Student: What surface does this nanobody cover on its target, a C-type lectin domain-containing protein from Mytilus?

The target sequence is: MDNVKAPLFADLNLSTVTQQLKRVIQQEVKRSVQNIINDSGNCDRKIDAMEKTLQDLVLNYTNILNQLTSTVETIVPGSCEKPYQKIGNGCYFIRNDRVSGNAAFASCTDPGAYLANFETIEEAMVMTLFLQKKKIGYHYYVGGRNIDRYLPNGDWRWIKNGKVTKMTYFAFAEGQPSGTAKDEQDCMFFYANNRYQFYDIECDNESYYACYGGYICEK

The starting nanobody is: QVQLQESGGGLVQPGGSLRLSCAASGFTLSRYSMGWFRQAPGKEREFVAASFSRLRDTNYADSVKGRFTISTDNAKNTVYLQMNSLNSGDTAVYYCAAAEGPPPNPYNPSLYKYWGQGTQVTVSS

Predicted starting complex, target first:
Amino acid sequence: MDNVKAPLFADLNLSTVTQQLKRVIQQEVKRSVQNIINDSGNCDRKIDAMEKTLQDLVLNYTNILNQLTSTVETIVPGSCEKPYQKIGNGCYFIRNDRVSGNAAFASCTDPGAYLANFETIEEAMVMTLFLQKKKIGYHYYVGGRNIDRYLPNGDWRWIKNGKVTKMTYFAFAEGQPSGTAKDEQDCMFFYANNRYQFYDIECDNESYYACYGGYICEK
Amino acid sequence: QVQLQESGGGLVQPGGSLRLSCAASGFTLSRYSMGWFRQAPGKEREFVAASFSRLRDTNYADSVKGRFTISTDNAKNTVYLQMNSLNSGDTAVYYCAAAEGPPPNPYNPSLYKYWGQGTQVTVSS
Repeated sequence: MDNVKAPLFADLNLSTVTQQLKRVIQQEVKRSVQNIINDSGNCDRKIDAMEKTLQDLVLNYTNILNQLTSTVETIVPGSCEKPYQKIGNGCYFIRNDRVSGNAAFASCTDPGAYLANFETIEEAMVMTLFLQKKKIGYHYYVGGRNIDRYLPNGDWRWIKNGKVTKMTYFAFAEGQPSGTAKDEQDCMFFYANNRYQFYDIECDNESYYACYGGYICEK
Repeated sequence: QVQLQESGGGLVQPGGSLRLSCAASGFTLSRYSMGWFRQAPGKEREFVAASFSRLRDTNYADSVKGRFTISTDNAKNTVYLQMNSLNSGDTAVYYCAAAEGPPPNPYNPSLYKYWGQGTQVTVSS
């Protein structure tokens, strides 16, 4: 059904479109699961088919949300100052120069720039999907820092222009953070090898570890 | 100097199990990513499994996932590959490899600096 050529840019229509997309996705998942169950008496095969269907639908939903977000950003003012590019609602400059964690905190030298903070899971997910889509093969340091590794699970904070703020959501990969008081891993990065989830890693690589990745500046 | 020595290969029947070992010297396991690769006759070397214990990260090729388990013993500076439910497609020379830190692509053999000499695994009925 073709939409009437009313301005679809009205703020009221964005919420309605999102809700309708959620309903369509939910209906398709339900229909696909029922088809799998009806086609097979083999429980293991049904489970495998359901898993594939769910993975495909999650990917499709994610792609639709990215396309919709990009379309809205083209319409709504809020472009980023070069060389920063808009990713989600933030302005980021992704650097592929391999650095240590300590060097990464010093590398965002533009006025007002800092290592990227991801204060909500939505911000982190948008960047994770962007990095996966671009097939960028680097790990990327971000602005999370453990300021007290002698506490159980540390004390993880976002650092922005000299200010230290509490992390209100932890999107570390399963089993992370893994550093200890004796084994320093006070820096945070997107780990390319596990879908760009957050991991802790050494800040100080001077003793022999290669610089582990690039870094993401935010403005 | 870094050295890697594989052991534990041999002849096994389909459905059987083997445990490969890779003894490392000249470095601390926790600072390296350890990988297992294999090469069947007439084929290119392919990724099997990798581990970076500092981050508790393990990766497996799809063809071995659920059947093979990579593990480490830091006290013995040794990495293991437990291979279960072996089939004829698993016949190959198995190589242990090491890279400093976590390579961005653990599947790519060119990112591993150090290699063992290999151990033969043969699965035949």

Tutor: The modelled site spans strands bearing aromatic side chains and loops with a mix of polar, charged and hydrophobic residues. All structures and binding effects here are computed, and none is measured.

Student: Is L55->I/P103->T/P104->I in the binder a gain-of-affinity change?

Tutor: L55 lies in CDR2 and both prolines in CDR3, but the starting design has no reliable pose, so their contacts are unknown. No, predicted affinity drops. The mutant cannot be placed confidently either, leaving the loss unexplained, and the start remains the working design.

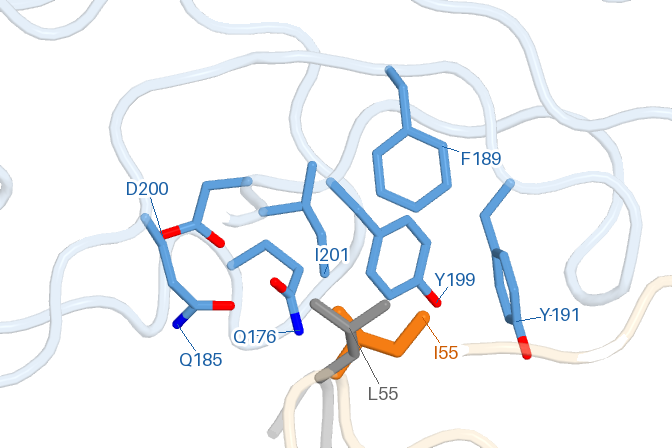
Binder L55->I near target F189, Y191 and Y199, with the old side chain gray, the new one orange and target residues blue. The close-ups each come from a single predicted structure, whose polar contacts are dashed; the text goes by what most predictions agree on, which may be fewer bonds.

Student: Describe the change in predicted affinity from R31->F.

Tutor: Binder R31, in CDR1, has no assignable partner in the starting design. Predicted affinity falls. The pose stays uncertain, so either the lost charge or the added ring could be responsible. R31 stays.

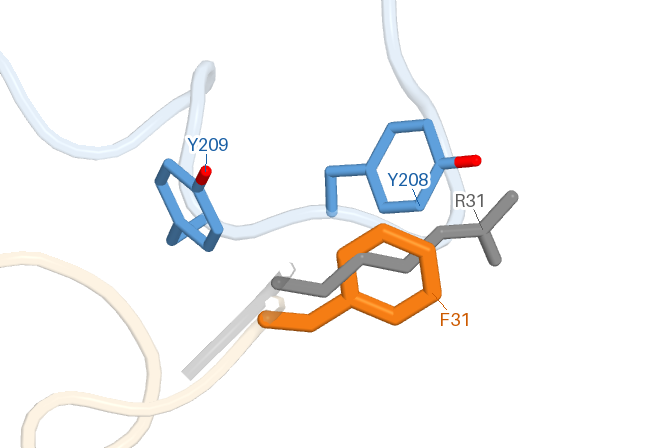
Binder R31->F with target Y208 and Y209.

Student: Summarise the binding consequence of N105->M.

Tutor: The contacts of binder N105, in CDR3, are likewise unknown. Predicted binding is essentially unaltered. Exchanging its amide for a flexible hydrophobic chain does not settle the pose, and the mutant is set aside.

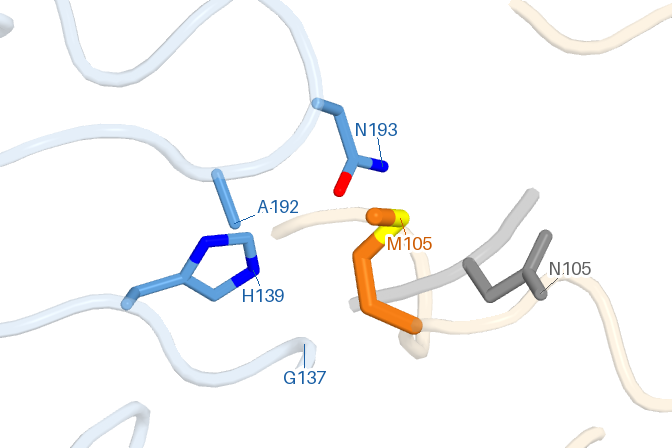
Binder N105->M with target G137, H139 and N193.

Student: Where does R31->V/L55->I/N105->T stand relative to the working design?

Tutor: This puts a beta-branched residue in each CDR, at positions without known partners. It is predicted to fall behind, with no dependable pose to show why. Both mutants containing L55->I fare worse, but neither isolates it. The starting design stands.

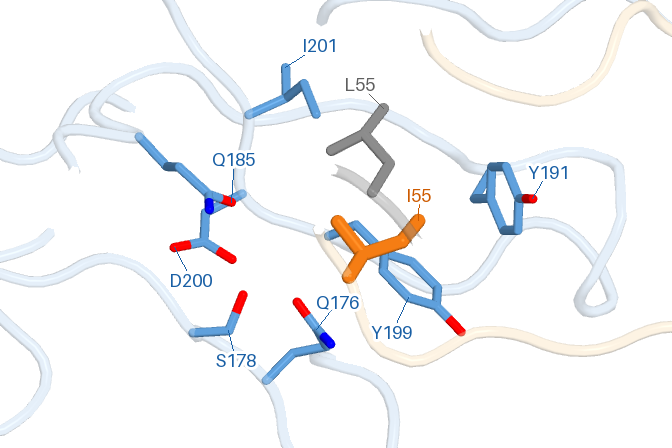
Binder L55->I with target Q185, Y191 and Y199.

Student: How does L55->Y/N105->M/P106->L look for binding?

Tutor: None of these binder residues, one in CDR2 and two in CDR3, has established contacts. It looks promising: predicted binding improves, and this becomes the working design. A confident pose emerges, with binder Y55 nestled against target F189, Y191 and Y199 and hydrogen-bonded to the D200 backbone. Binder L106 rests against target N193, which binder M105 only grazes. Tyrosine plausibly suits this patch by offering both a ring and a hydroxyl. Still, the credit belongs to the combination, and N105->M alone is neutral.

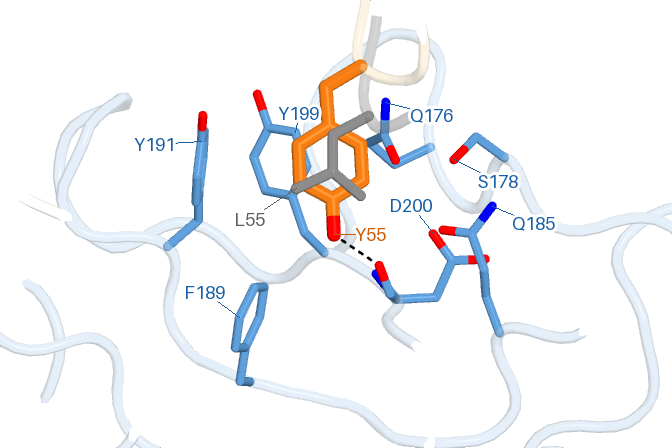
Binder L55->Y with target F189, Y191, Y199 and D200.

Student: Does L29->F/Y112->W gain affinity?

Tutor: Neither binder L29 in CDR1 nor Y112 in CDR3 touches the target consistently. Yes, predicted affinity improves, and both mutations carry forward. The new rings make no lasting target contact either. However, binder P102 gains packing against target F189, I201 and Y212, while binder P103 and P104 leave target Y212, and P104 also leaves target G137. The larger residues may reshape the loops indirectly, though their effects cannot be separated.

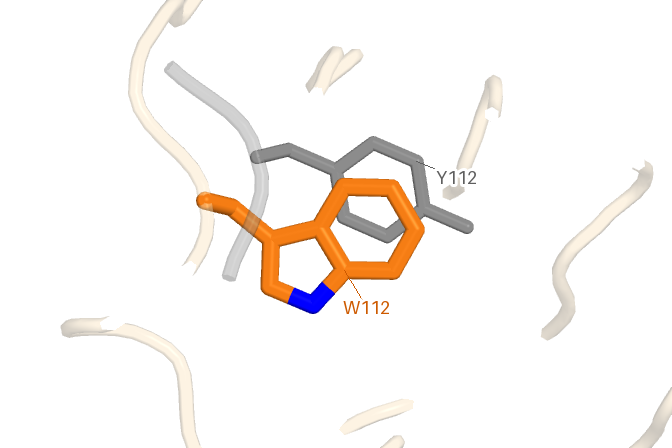
Binder Y112->W, with no target residue near enough to draw.

Student: What happens to predicted affinity with D57->S?

Tutor: Binder D57, in CDR2, lies against target Y191 and hydrogen-bonds to it. Predicted affinity rises, and S57 is kept. Serine preserves both interactions. Elsewhere, binder N59 gains a hydrogen bond to the target N193 backbone and binder E100 meets target Y208, while binder P102 loses target F189 and binder P103 loses its bond to target H139. A small neutral hydroxyl may do the same job without the cost of stripping water from a carboxylate.

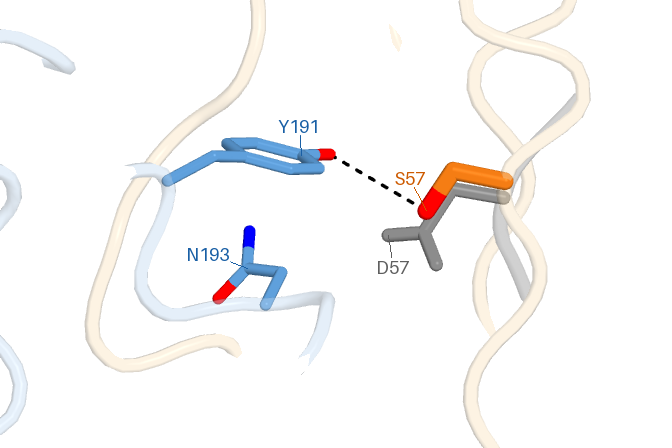
Binder D57->S with target Y191 and N193.

Student: Sum up what G101->I/P102->H means for binding.

Tutor: In CDR3, binder G101 has no persistent target contact, while P102 sits against target Y191 and I201 and bonds through its backbone to target H139. Predicted binding is sharply reduced, and the pose becomes unreliable. Glycine permits unusual backbone angles and proline restricts them, so replacing both may distort the loop. The pair is dropped.

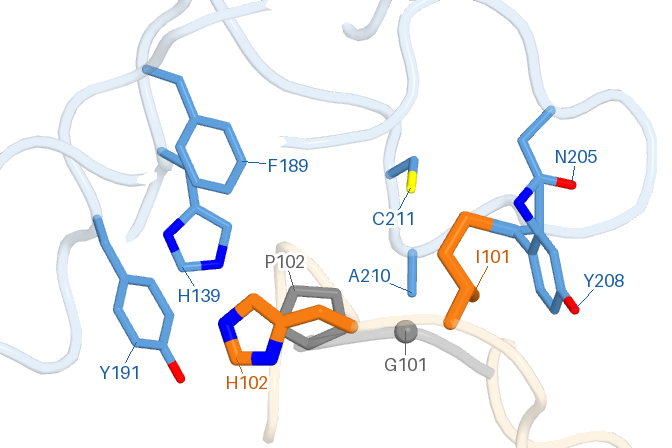
Binder G101->I/P102->H with target H139, F189, Y191 and Y208.

Student: Where does R54->L/Y55->W/N59->I place against the working design?

Tutor: All are in CDR2. Binder R54 forms salt bridges with target D183 and E202 and leans on Q185. Binder Y55 occupies the aromatic patch, and N59 bonds to the target N193 backbone. The mutant is predicted to be far behind, lacks a trustworthy pose, and is discarded. Losing the charge, enlarging the ring or removing the amide could each contribute.

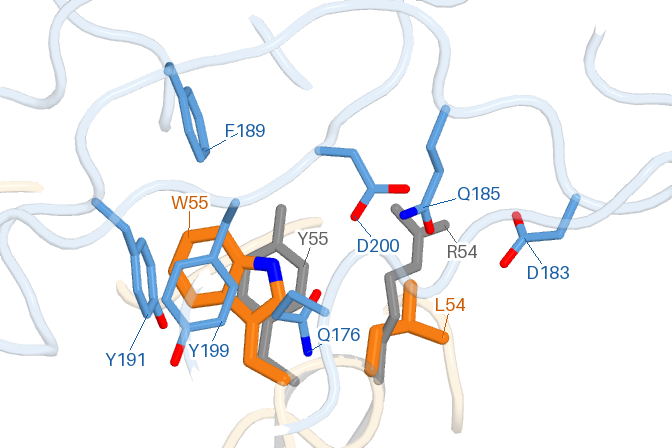
Binder R54->L/Y55->W, laid onto the earlier design's pose, with target D183, Q185, F189 and Y199.

Student: How does binding look with K113->Q?

Tutor: Binder K113, late in CDR3, has no regular target partner. The prediction is encouraging: binding improves, and Q113 joins the working design. It lies against target Y209. Binder P102 adds packing with target H139 and F189, and the backbone bond to H139 passes from binder P102 to P103. Binder E100 loses target Y208, and binder P103 its bond to target N193. A neutral amide may settle beside the Y209 ring more readily than lysine does.

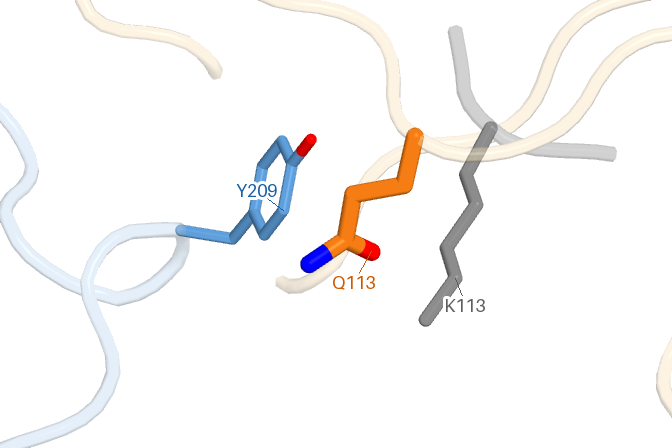
Binder K113->Q with target Y209.

Student: Is N59->Q a gain-of-affinity mutation?

Tutor: Binder N59 now both touches target N193 and bonds to its backbone. No, predicted affinity drops steeply, so N59 stays. Glutamine keeps both interactions, but binder P104 loses its packing with target R98 and Y138 and its backbone bond to H139. The extra methylene may shift the binder enough to disturb CDR3; the local contacts alone do not explain the loss.

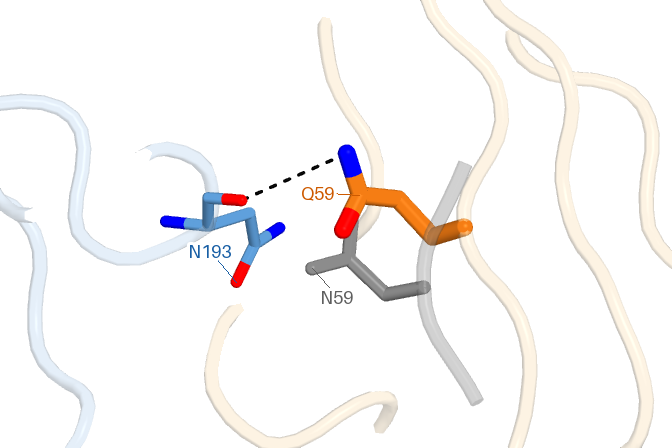
Binder N59->Q with target N193.

Student: Describe how predicted affinity responds to R54->V/Y55->H/G101->Y.

Tutor: Binder R54 pairs with target E202 and touches Q185, binder Y55 holds the aromatic patch, and binder G101 just brushes target Y212. Predicted affinity falls a long way, and no clear pose remains. Valine cannot form the salt bridge, histidine offers a smaller, more polar ring, and tyrosine may crowd the CDR3 turn. Any of these could matter, and none is kept.

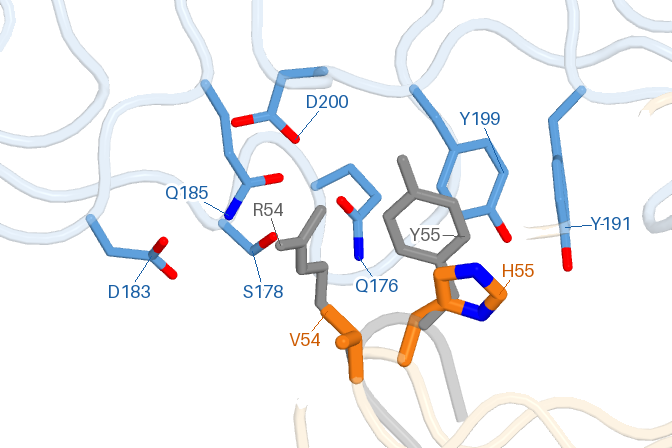
Binder R54->V/Y55->H, laid onto the earlier design's pose, with target D183, Q185, Y191 and Y199.

Student: What is the consequence of Y55->F/P102->W for binding?

Tutor: Besides its aromatic packing, binder Y55 bonds to the target D200 backbone. Binder P102 fits among target H139, F189, Y191, I201 and Y212. Modelled binding is greatly reduced, with no convincing pose, so the working design stands. Phenylalanine lacks the hydroxyl, and tryptophan may be too bulky for the proline's niche, but the blame cannot be apportioned.

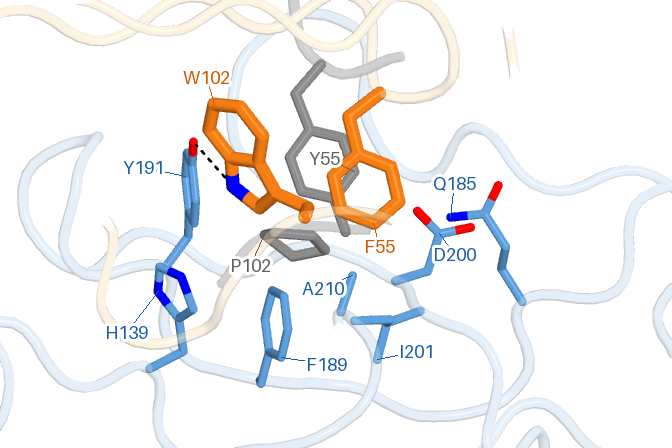
Binder Y55->F/P102->W with target H139, F189, Y191, D200 and I201.

Student: Where does L106->I stand beside the working design?

Tutor: Binder L106 rests against target N193. The mutant trails far behind in predicted binding, so leucine stays. Isoleucine still reaches N193, but binder N59 loses its packing there and binder P104 loses its backbone bond to target H139. New contacts from binder E100 to target Y209 and binder M105 to target G137 apparently do not compensate. Branching nearer the backbone may bend CDR3 unfavourably.

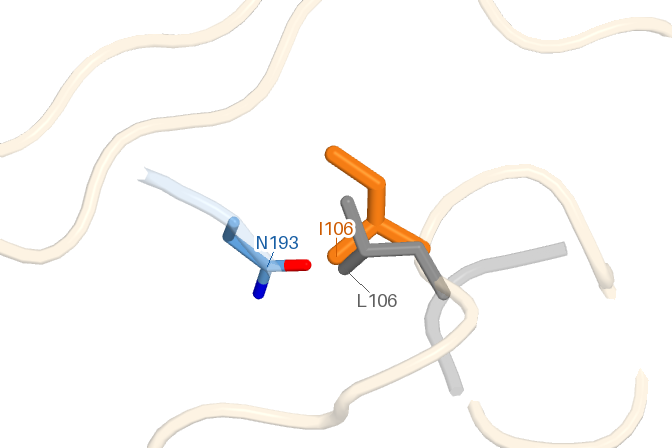
Binder L106->I with target N193.

Student: How does E100->W look for binding?

Tutor: Binder E100, in CDR3, only skims target Y209 and Y212. It looks unremarkable, with predicted binding about unchanged, and E100 is retained. Tryptophan presses against both tyrosines and hydrogen-bonds to Y212. Why that brings no benefit is unclear, but added contact evidently need not improve a prediction.

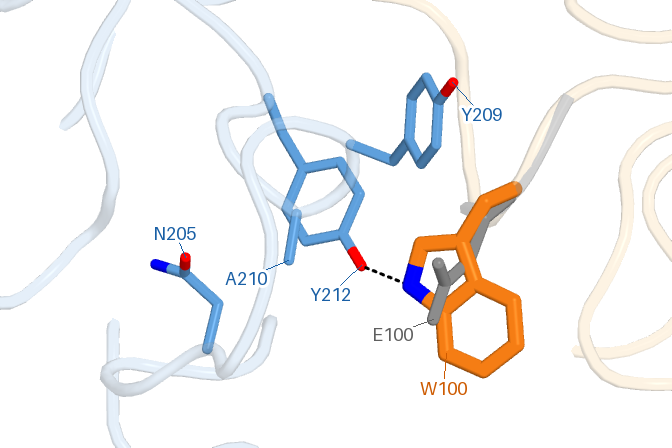
Binder E100->W with target Y209 and Y212.

Student: Does R54->G increase affinity?

Tutor: Binder R54 lies along target Q185 and forms a salt bridge with E202. No, predicted affinity is much lower, and the binder can no longer be placed reliably. Since this mutation stands alone, it points directly to the arginine, probably its charge and reach, although glycine may also loosen CDR2. R54 stays.

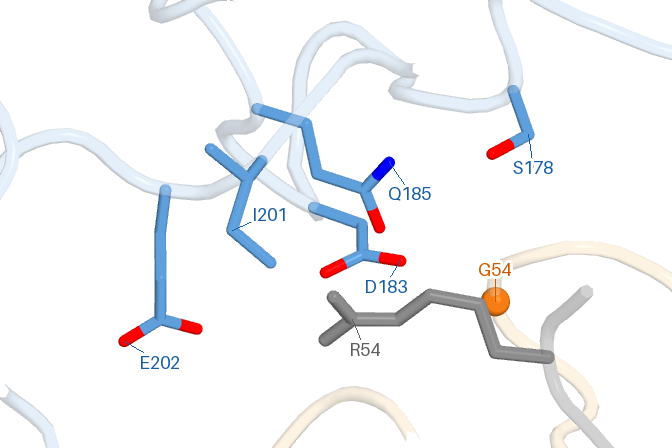
Binder R54->G with target D183, Q185 and E202.

Student: Which design comes out best overall?

Tutor: The one carrying L29->F/L55->Y/D57->S/N105->M/P106->L/Y112->W/K113->Q. It is predicted to bind far better than the start, with a confidently modelled interface.

Its sequence is: QVQLQESGGGLVQPGGSLRLSCAASGFTFSRYSMGWFRQAPGKEREFVAASFSRYRSTNYADSVKGRFTISTDNAKNTVYLQMNSLNSGDTAVYYCAAAEGPPPMLYNPSLWQYWGQGTQVTVSS

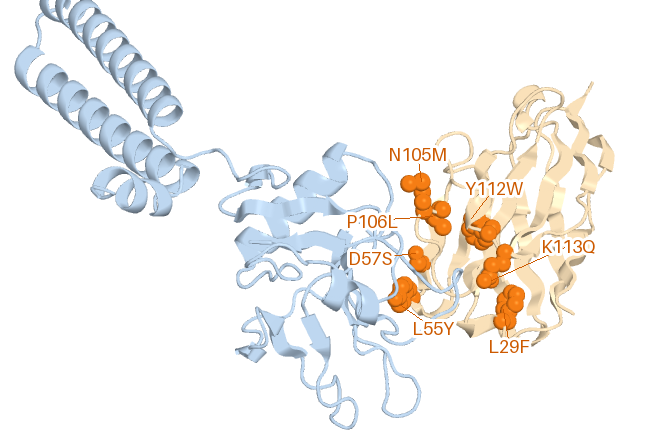
The whole final complex, with the target pale blue, the binder pale orange and side chains that differ from the start as orange spheres.

Student: What does this target want from a binder?

Tutor: In CDR2, the predictions favor a long positive side chain at 54 for target E202, and tyrosine at 55 for target F189, Y191, Y199 and the D200 backbone. They also favor a small neutral hydroxyl at binder 57 beside target Y191, and asparagine's short amide at binder 59 for target N193.

In CDR3, they favor keeping G101 and the compact prolines after it. Binder P102 fits among the target's rings, P103 and P104 make backbone bonds to target H139, and P104 also meets target R98, Y138, Y212 and G213. Leucine suits binder 106 and glutamine 113, while F29 and W112 together seem to help indirectly. Around these, binder M105 covers target I136 and Y138, binder L111 touches target R98, and binder R31 pairs with target D183.

The predictions argue against removing binder R54 and, less conclusively because those mutations come in combinations, against replacing Y55 or adding bulk at 101 and 102. They also disfavor the seemingly mild N59->Q and L106->I, which both keep their local contacts but cost binder P104 its backbone bond to target H139.